The target is a DUF600 family protein from Gammaproteobacteria.

Target sequence: MENSVENLYLTIAQSIVNSIDDDWSISIIRAELTEGSIEFQSEYIPTLSPEQPKYFDVPFEIFEAFEELHAVTSGTDNNWNRATFSLEPSGSFNIDFEWDQALADEIESLNNE

Starting binder sequence: NFRVKGNLSSDEEFRELAKNPKTAAAFESRLRERLLIEMGLFSKEIVIEDGEITFRLRRLKKQ

Modelled complex:
Amino acid sequence: MENSVENLYLTIAQSIVNSIDDDWSISIIRAELTEGSIEFQSEYIPTLSPEQPKYFDVPFEIFEAFEELHAVTSGTDNNWNRATFSLEPSGSFNIDFEWDQALADEIESLNNE
Amino acid sequence: NFRVKGNLSSDEEFRELAKNPKTAAAFESRLRERLLIEMGLFSKEIVIEDGEITFRLRRLKKQ
Repeated sequence: MENSVENLYLTIAQSIVNSIDDDWSISIIRAELTEGSIEFQSEYIPTLSPEQPKYFDVPFEIFEAFEELHAVTSGTDNNWNRATFSLEPSGSFNIDFEWDQALADEIESLNNE
Repeated sequence: NFRVKGNLSSDEEFRELAKNPKTAAAFESRLRERLLIEMGLFSKEIVIEDGEITFRLRRLKKQ
């Protein structure tokens, strides 16, 4: 079987490159998973104006990639509800996965008996 | 909490994209998204607060 997680990182990176019509030195996508939806914040640093971060569009294919990424990477001890993906034009990337307990507690508060 | 690092510079598909970043794939992606929204299968909201932009995306059930 192919390494499907590597394909997901590639898909996210390709979509970022396709979504930025500018010269950039680094891009960042922050994702927060909630019930049935994902909220994204997406910024890049322009090469010519590095003190002025700019936003870029988050297409459906990035949403699909993060859905699948969560499905294949989450487990009993490694669940997450926040992820931060950063990419350099060279192809160097980093992704941090985080569990935000305050967010999880807010959702669970609806399950009182 | 955990971190993954990697480098896609050896991936042939990524290198080709870096040479020609504006591709037909980008156009097809935006067209597909528009169709999914018009068909009621995908929801995309843009929230702007104090100069910050958040994209809220959701897969919808057809109902």

All structures and binding outcomes described here are computed predictions, not measurements.

The first design combines R30Q and R58P. The binder's Arg30 forms a salt bridge with target Asp57, and its Arg58 rests against target Gly36 and Ser37. This variant is predicted to be a much weaker binder than the starting design, which is retained. No reliable docking arrangement emerges. Glutamine gives up the charge pair, and proline, lacking a backbone NH, may distort the binder's third strand.

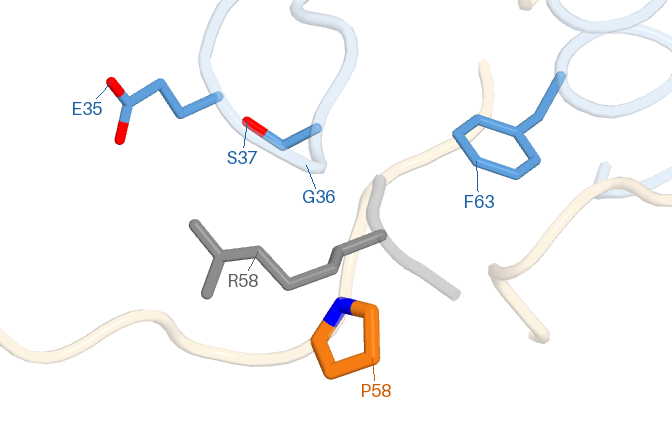
R58P overlaid on the earlier pose near target Gly36, Ser37 and Phe63, with the old side chain gray, the new one orange and target residues blue. Only one of the repeated predictions is pictured each time, with dashes for its possible hydrogen bonds; only those that persist from model to model count as bonds in the text.

Next come L8A, R56V and R58K. The binder's Leu8 touches target Leu10, Gly91 and Phe93, its Arg56 pairs with target Glu39, and its Arg58 lies against target Gly36 and Ser37. Here the replacements raise predicted binding, and all three are carried forward. Ala8 keeps the backbone hydrogen bond to Gly91, Val56 touches Glu39 without a salt bridge, and Lys58 keeps the same neighbors. Valine's preference for strands may help, but the contacts do not explain the gain.

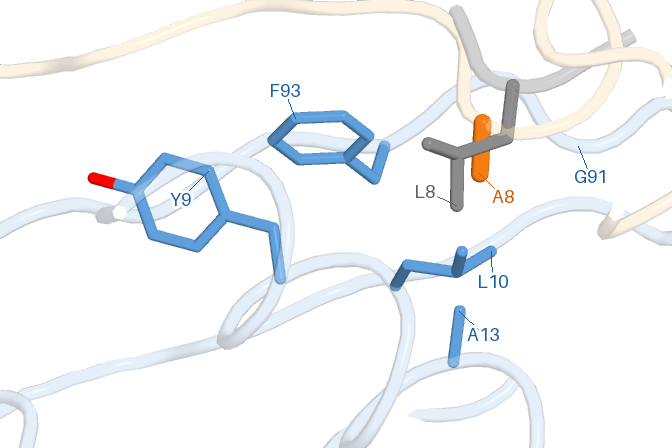
L8A beside target Leu10, Gly91 and Phe93.

S9R, F14Y and L57N are tried together. The binder's Ser9 grazes target Ser90 and Gly91, and its Phe14 sits against target Ala13, Gln14, Val17 and Gly91. Its Leu57 pairs through the backbone with target Ile38 and contacts Phe40 and Phe63. The variant shows far poorer predicted binding and is set aside. The complex is too uncertain to read, but adding polar groups at two largely hydrophobic sites is a plausible cause.

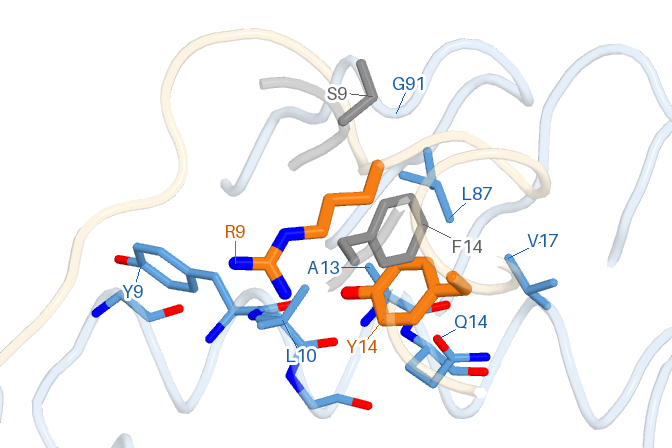
F14Y and S9R overlaid on the earlier pose near target Leu10, Ala13, Val17 and Gly91.

The binder is next changed by N7S and R59H. Its Asn7 touches target Gly91, while its Arg59 lies on target Phe63 and forms a salt bridge with Glu67. What follows for predicted binding is severe impairment, so neither is kept. The binder has no dependable placement. Histidine, shorter and mostly uncharged, probably cannot sustain the salt bridge, though N7S may also contribute.

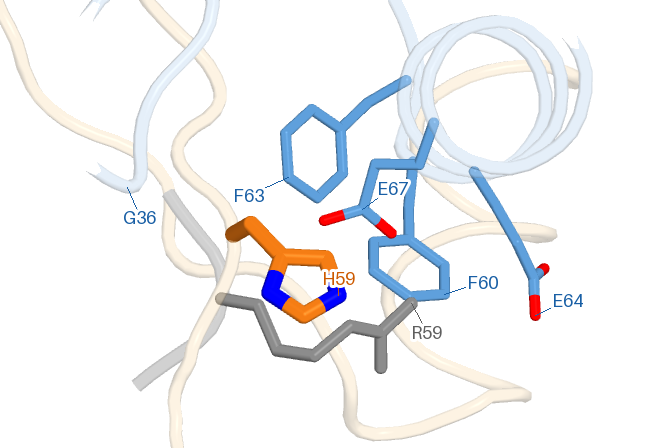
R59H overlaid on the earlier pose near target Phe63, Glu64 and Glu67.

Another design carries N1M, A8V and K44V. The binder's Asn1 touches target Glu98 and hydrogen-bonds to the Trp99 backbone, and its Ala8 pairs with target Gly91. Its Lys44 bonds to target Asp57 and the Val58 backbone. The variant is dropped, being predicted to bind much worse. Its contacts cannot be assigned with confidence, but methionine and valine could not reproduce the polar side-chain bonds of Asn1 and Lys44.

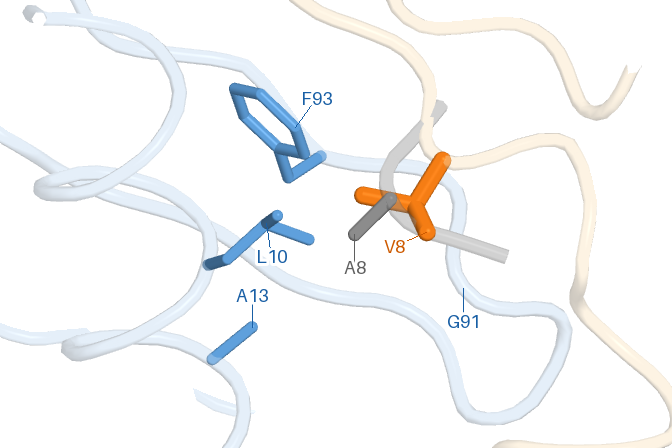
A8V beside target Leu10, Gly91 and Phe93.

K5E and F14L alter the binder's Lys5, which touches target Asn94, and its Phe14, which covers the patch around target Ala13 and Val17. This variant is predicted to be a weaker binder than the best design so far and is discarded. Glu5 still touches Asn94, but Leu14 only brushes Gly91. Leucine seems too small to fill the ring's place, although the charge reversal may share the cost.

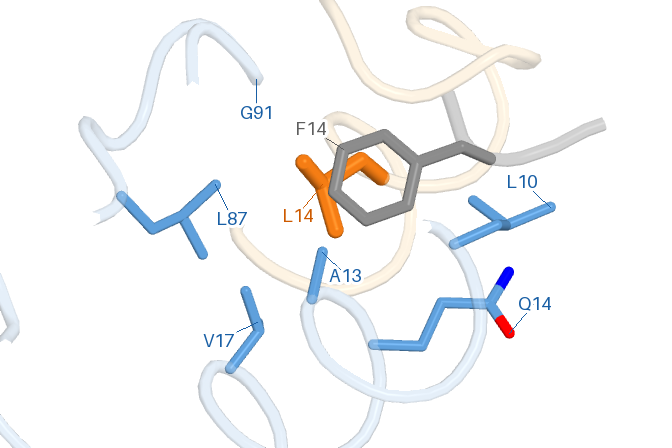
F14L beside target Ala13, Gln14, Val17 and Gly91.

The following design combines A18L, E33D and F55Y. The binder's Ala18 has no lasting target contact, and its Glu33 skims target Val58, Pro59 and Phe60. Its Phe55 pairs with the backbone of target Phe40 and lies against Phe56, Asp57 and Val58. Here the replacements raise predicted binding, and all three are adopted.

The binder's Leu18 now reaches target Val17 and Pro89. Its Asp33 touches target Pro59 and hydrogen-bonds to the Phe60 backbone, despite the like charges of Asp57 and Glu61 nearby. Its Tyr55 keeps the old contacts and adds a hydrogen bond to the target's Phe56 backbone. Greater hydrophobic coverage and the added bonds could each contribute.

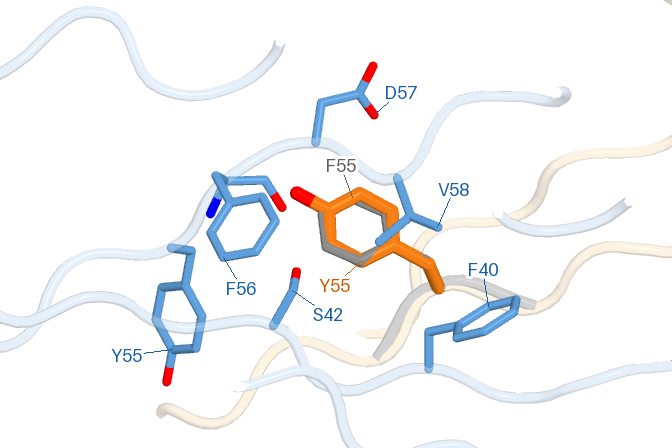
F55Y beside target Phe40, Phe56, Asp57 and Val58.

S9A and I53V act on the binder's Ser9, at the fringe of target Ser90 and Gly91, and its Ile53, which leans on target Tyr55. The variant shows better predicted binding and becomes the best design so far. Both new residues keep the same neighbors. Elsewhere, the binder's Ile37 and Lys44 gain contact with target Phe60, and its Phe42 with target Glu64, while its Arg59 loses a salt bridge to Glu64. The smaller side chains may let the binder settle differently.

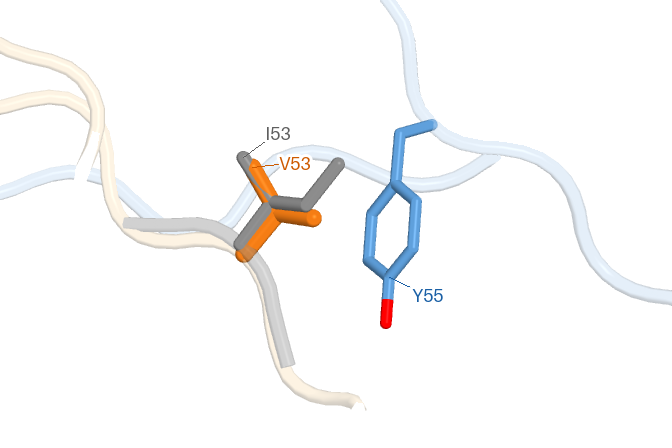
I53V beside target Tyr55.

The binder is then changed by T23S, I48K and E49K, at positions with no persistent target contact. What follows for predicted binding is essentially no net effect, and the replacements are not retained. The binder's Ser23 just reaches target Asn18, and neither lysine finds a partner. Positive charge away from the interface seems to offer little, even against this acidic target.

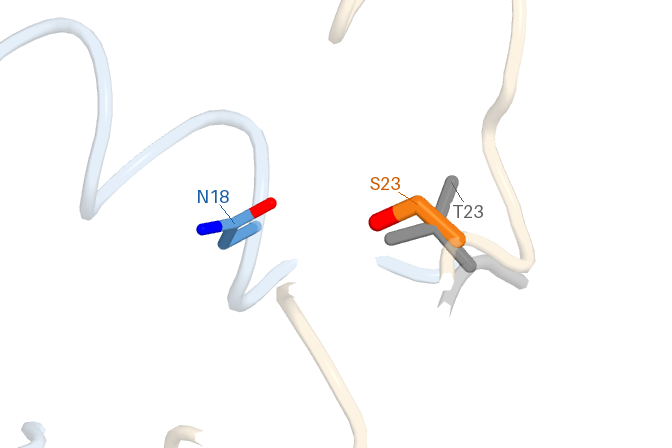
T23S beside target Asn18.

K5E, L17A and F27I come next. The binder's Lys5 grazes target Phe93 and Asn94, its Leu17 rests on target Gln14 and Val17, and its Phe27 makes no regular target contact. The variant is predicted to bind worse and is dropped. Of Leu17's partners, alanine keeps only Val17, and the backbones of binder Ala25 and Ala26 lose their hydrogen bonds to target Asn18. Thinner packing against this target helix is one possible reason.

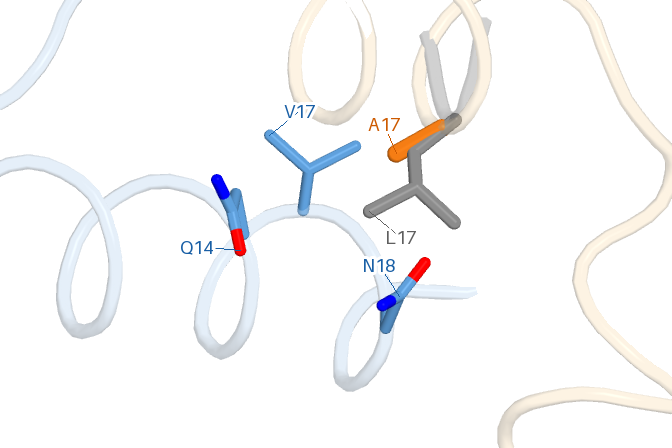
L17A beside target Gln14, Val17 and Asn18.

Another design joins K5E with G6L and E52D. The binder's Lys5 lightly touches target Phe93 and Asn94, its Gly6 pairs with the Phe93 backbone, and its Glu52 hydrogen-bonds to target Gln41. This variant is predicted to be a far weaker binder than the best design so far and is not kept. No trustworthy complex results. Leucine may crowd the strand pairing where glycine fits, and aspartate may fall short of Gln41.

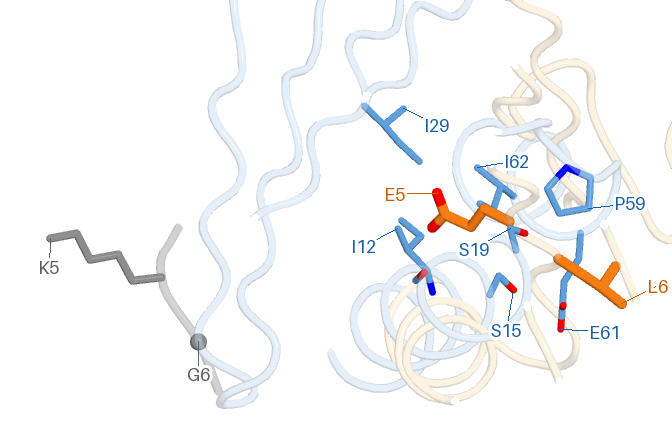
G6L and K5E overlaid on the earlier pose, with target Ile12, Ser15, Pro59 and Glu61 among the residues drawn.

S29G and V53I replace the binder's Ser29, which brushes target Asn18 and Pro59, and its Val53, which touches target Tyr55. Here the pair lowers predicted binding and is left behind. Ile53 still meets Tyr55, but Gly29 makes no lasting contact, and the binder's backbone bonds to target Asn18 disappear. Glycine may loosen the binder's second helix, and the return to isoleucine may undo part of the earlier gain.

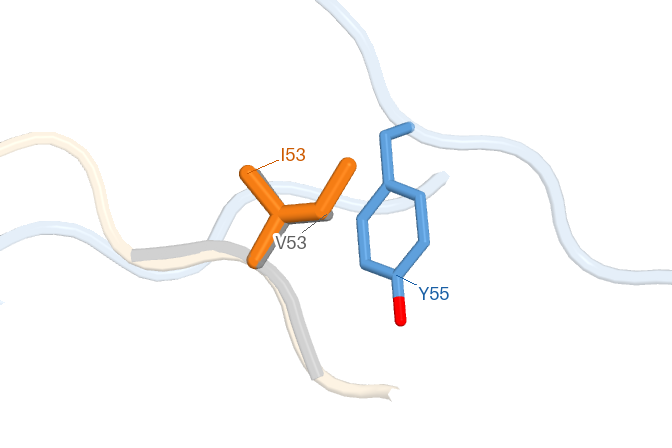
V53I beside target Tyr55.

E13D, S29R and K58R are tested together. The binder's Glu13 lies against target Gln14, its Ser29 skims target Asn18 and Pro59, and its Lys58 touches target Ser37. The variant shows much poorer predicted binding and is rejected. Arg29 touches Asn18 and gains a salt bridge with target Glu61, and Arg58 adds a hydrogen bond to the target's Glu35 backbone. However, Asp13 hardly reaches Gln14, and the backbone bonds to Asn18 are lost. The bulky Arg29 may displace its helix at a cost the new bonds cannot repay.

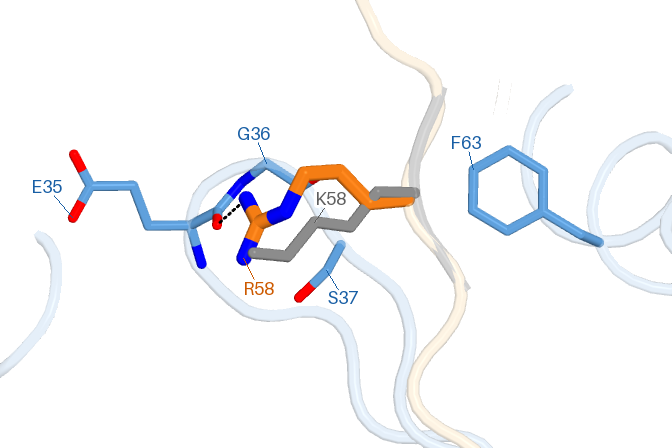
K58R beside target Glu35, Gly36 and Ser37.

The binder is changed by E13D, K58Q and R59K. Its Glu13 touches target Gln14, its Lys58 touches target Ser37, and its Arg59 engages target Phe63 and Glu67. What follows for predicted binding is a large impairment, and none is carried forward. Asp13 again draws back from Gln14, while Gln58 and Lys59 preserve the old contacts, salt bridge included. So small a change in contacts leaves the size of the loss unexplained.

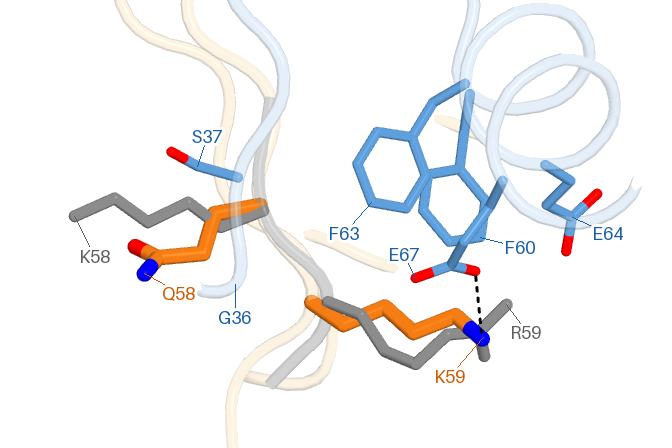
R59K and K58Q beside target Ser37, Phe63 and Glu67.

L17M, V53L and L57Y all alter hydrophobic contacts. The binder's Leu17 meets target Gln14 and Val17, its Val53 meets target Tyr55, and its Leu57 nestles among target Phe40, Val58, Phe60 and Phe63. The variant is dropped, as it is predicted to bind far worse. Met17 extends to target Leu10, Leu53 stays on Tyr55, and Tyr57 adds hydrogen bonds to the target backbone from Val58 to Phe60. Yet the binder's Arg3, Asn7 and Asp11 each lose a contact. An oversized ring in the pocket may shift the whole binder.

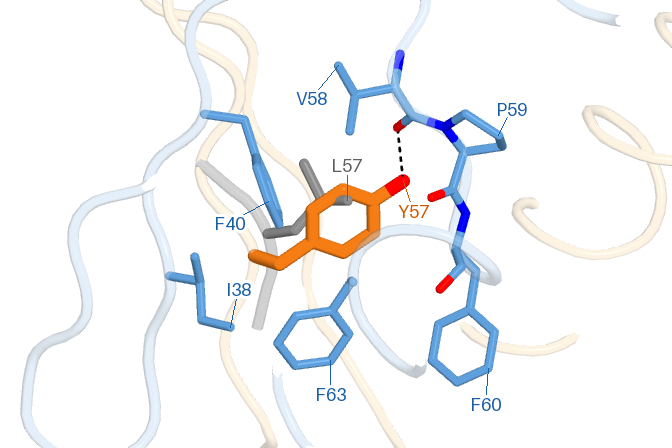
L57Y among target Phe40, Val58, Phe60 and Phe63.

K5E is paired with S10E. The binder's Lys5 lies at the edge of target Phe93 and Asn94, and its Ser10 has no stable target contact. This variant is predicted to be a weaker binder than the best design so far and is discarded. Neither glutamate gains a partner, and packing against target Ile95, Glu64 and Gln41 is lost. Repulsion by the acidic target could explain this and fits every design containing K5E, although that replacement is never tested alone.

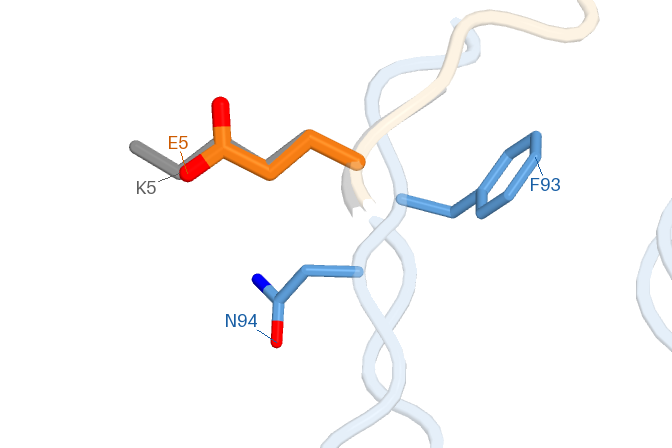
K5E beside target Phe93 and Asn94.

The best design overall carries L8A, S9A, A18L, E33D, I53V, F55Y, R56V and R58K. It has a confidently modelled interface and is predicted to bind far better than the starting design.

Final binder sequence: NFRVKGNAASDEEFRELLKNPKTAAAFESRLRDRLLIEMGLFSKEIVIEDGEVTYVLKRLKKQ

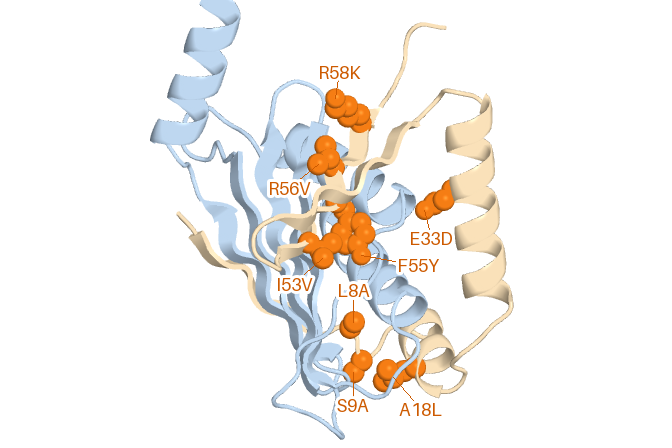
The whole final complex, with the target pale blue, the binder pale orange and side chains that differ from the start as orange spheres.

The predictions favor a binder that pairs with two target strand edges. Binder positions 2, 4, 6 and 8 follow the target backbone from Phe97 to Gly91, with small residues favored at 6 and 8, while positions 55 and 57 pair with target Phe40 and Ile38. Hydrophobic side chains of fitted size support these pairings. The binder's Phe14, Leu17 and Leu18 surround target Val17, its Val53 rests on target Tyr55, and its Leu57 sits among target Phe40, Phe60 and Phe63. At binder position 55, tyrosine supplies both packing and a hydrogen bond.

The favored design also places binder Arg3, Arg32, Lys44 and Arg59 opposite target Asp96, Glu64, Asp57 and Glu67, respectively. It keeps binder Glu13 against target Gln14, and Ser29 in the helix whose backbone bonds to target Asn18. The predictions argue against proline in the pairing strands, added negative charge at binder position 5, and either asparagine or tyrosine at 57. Because every design changes several residues, these preferences are inferences from combinations.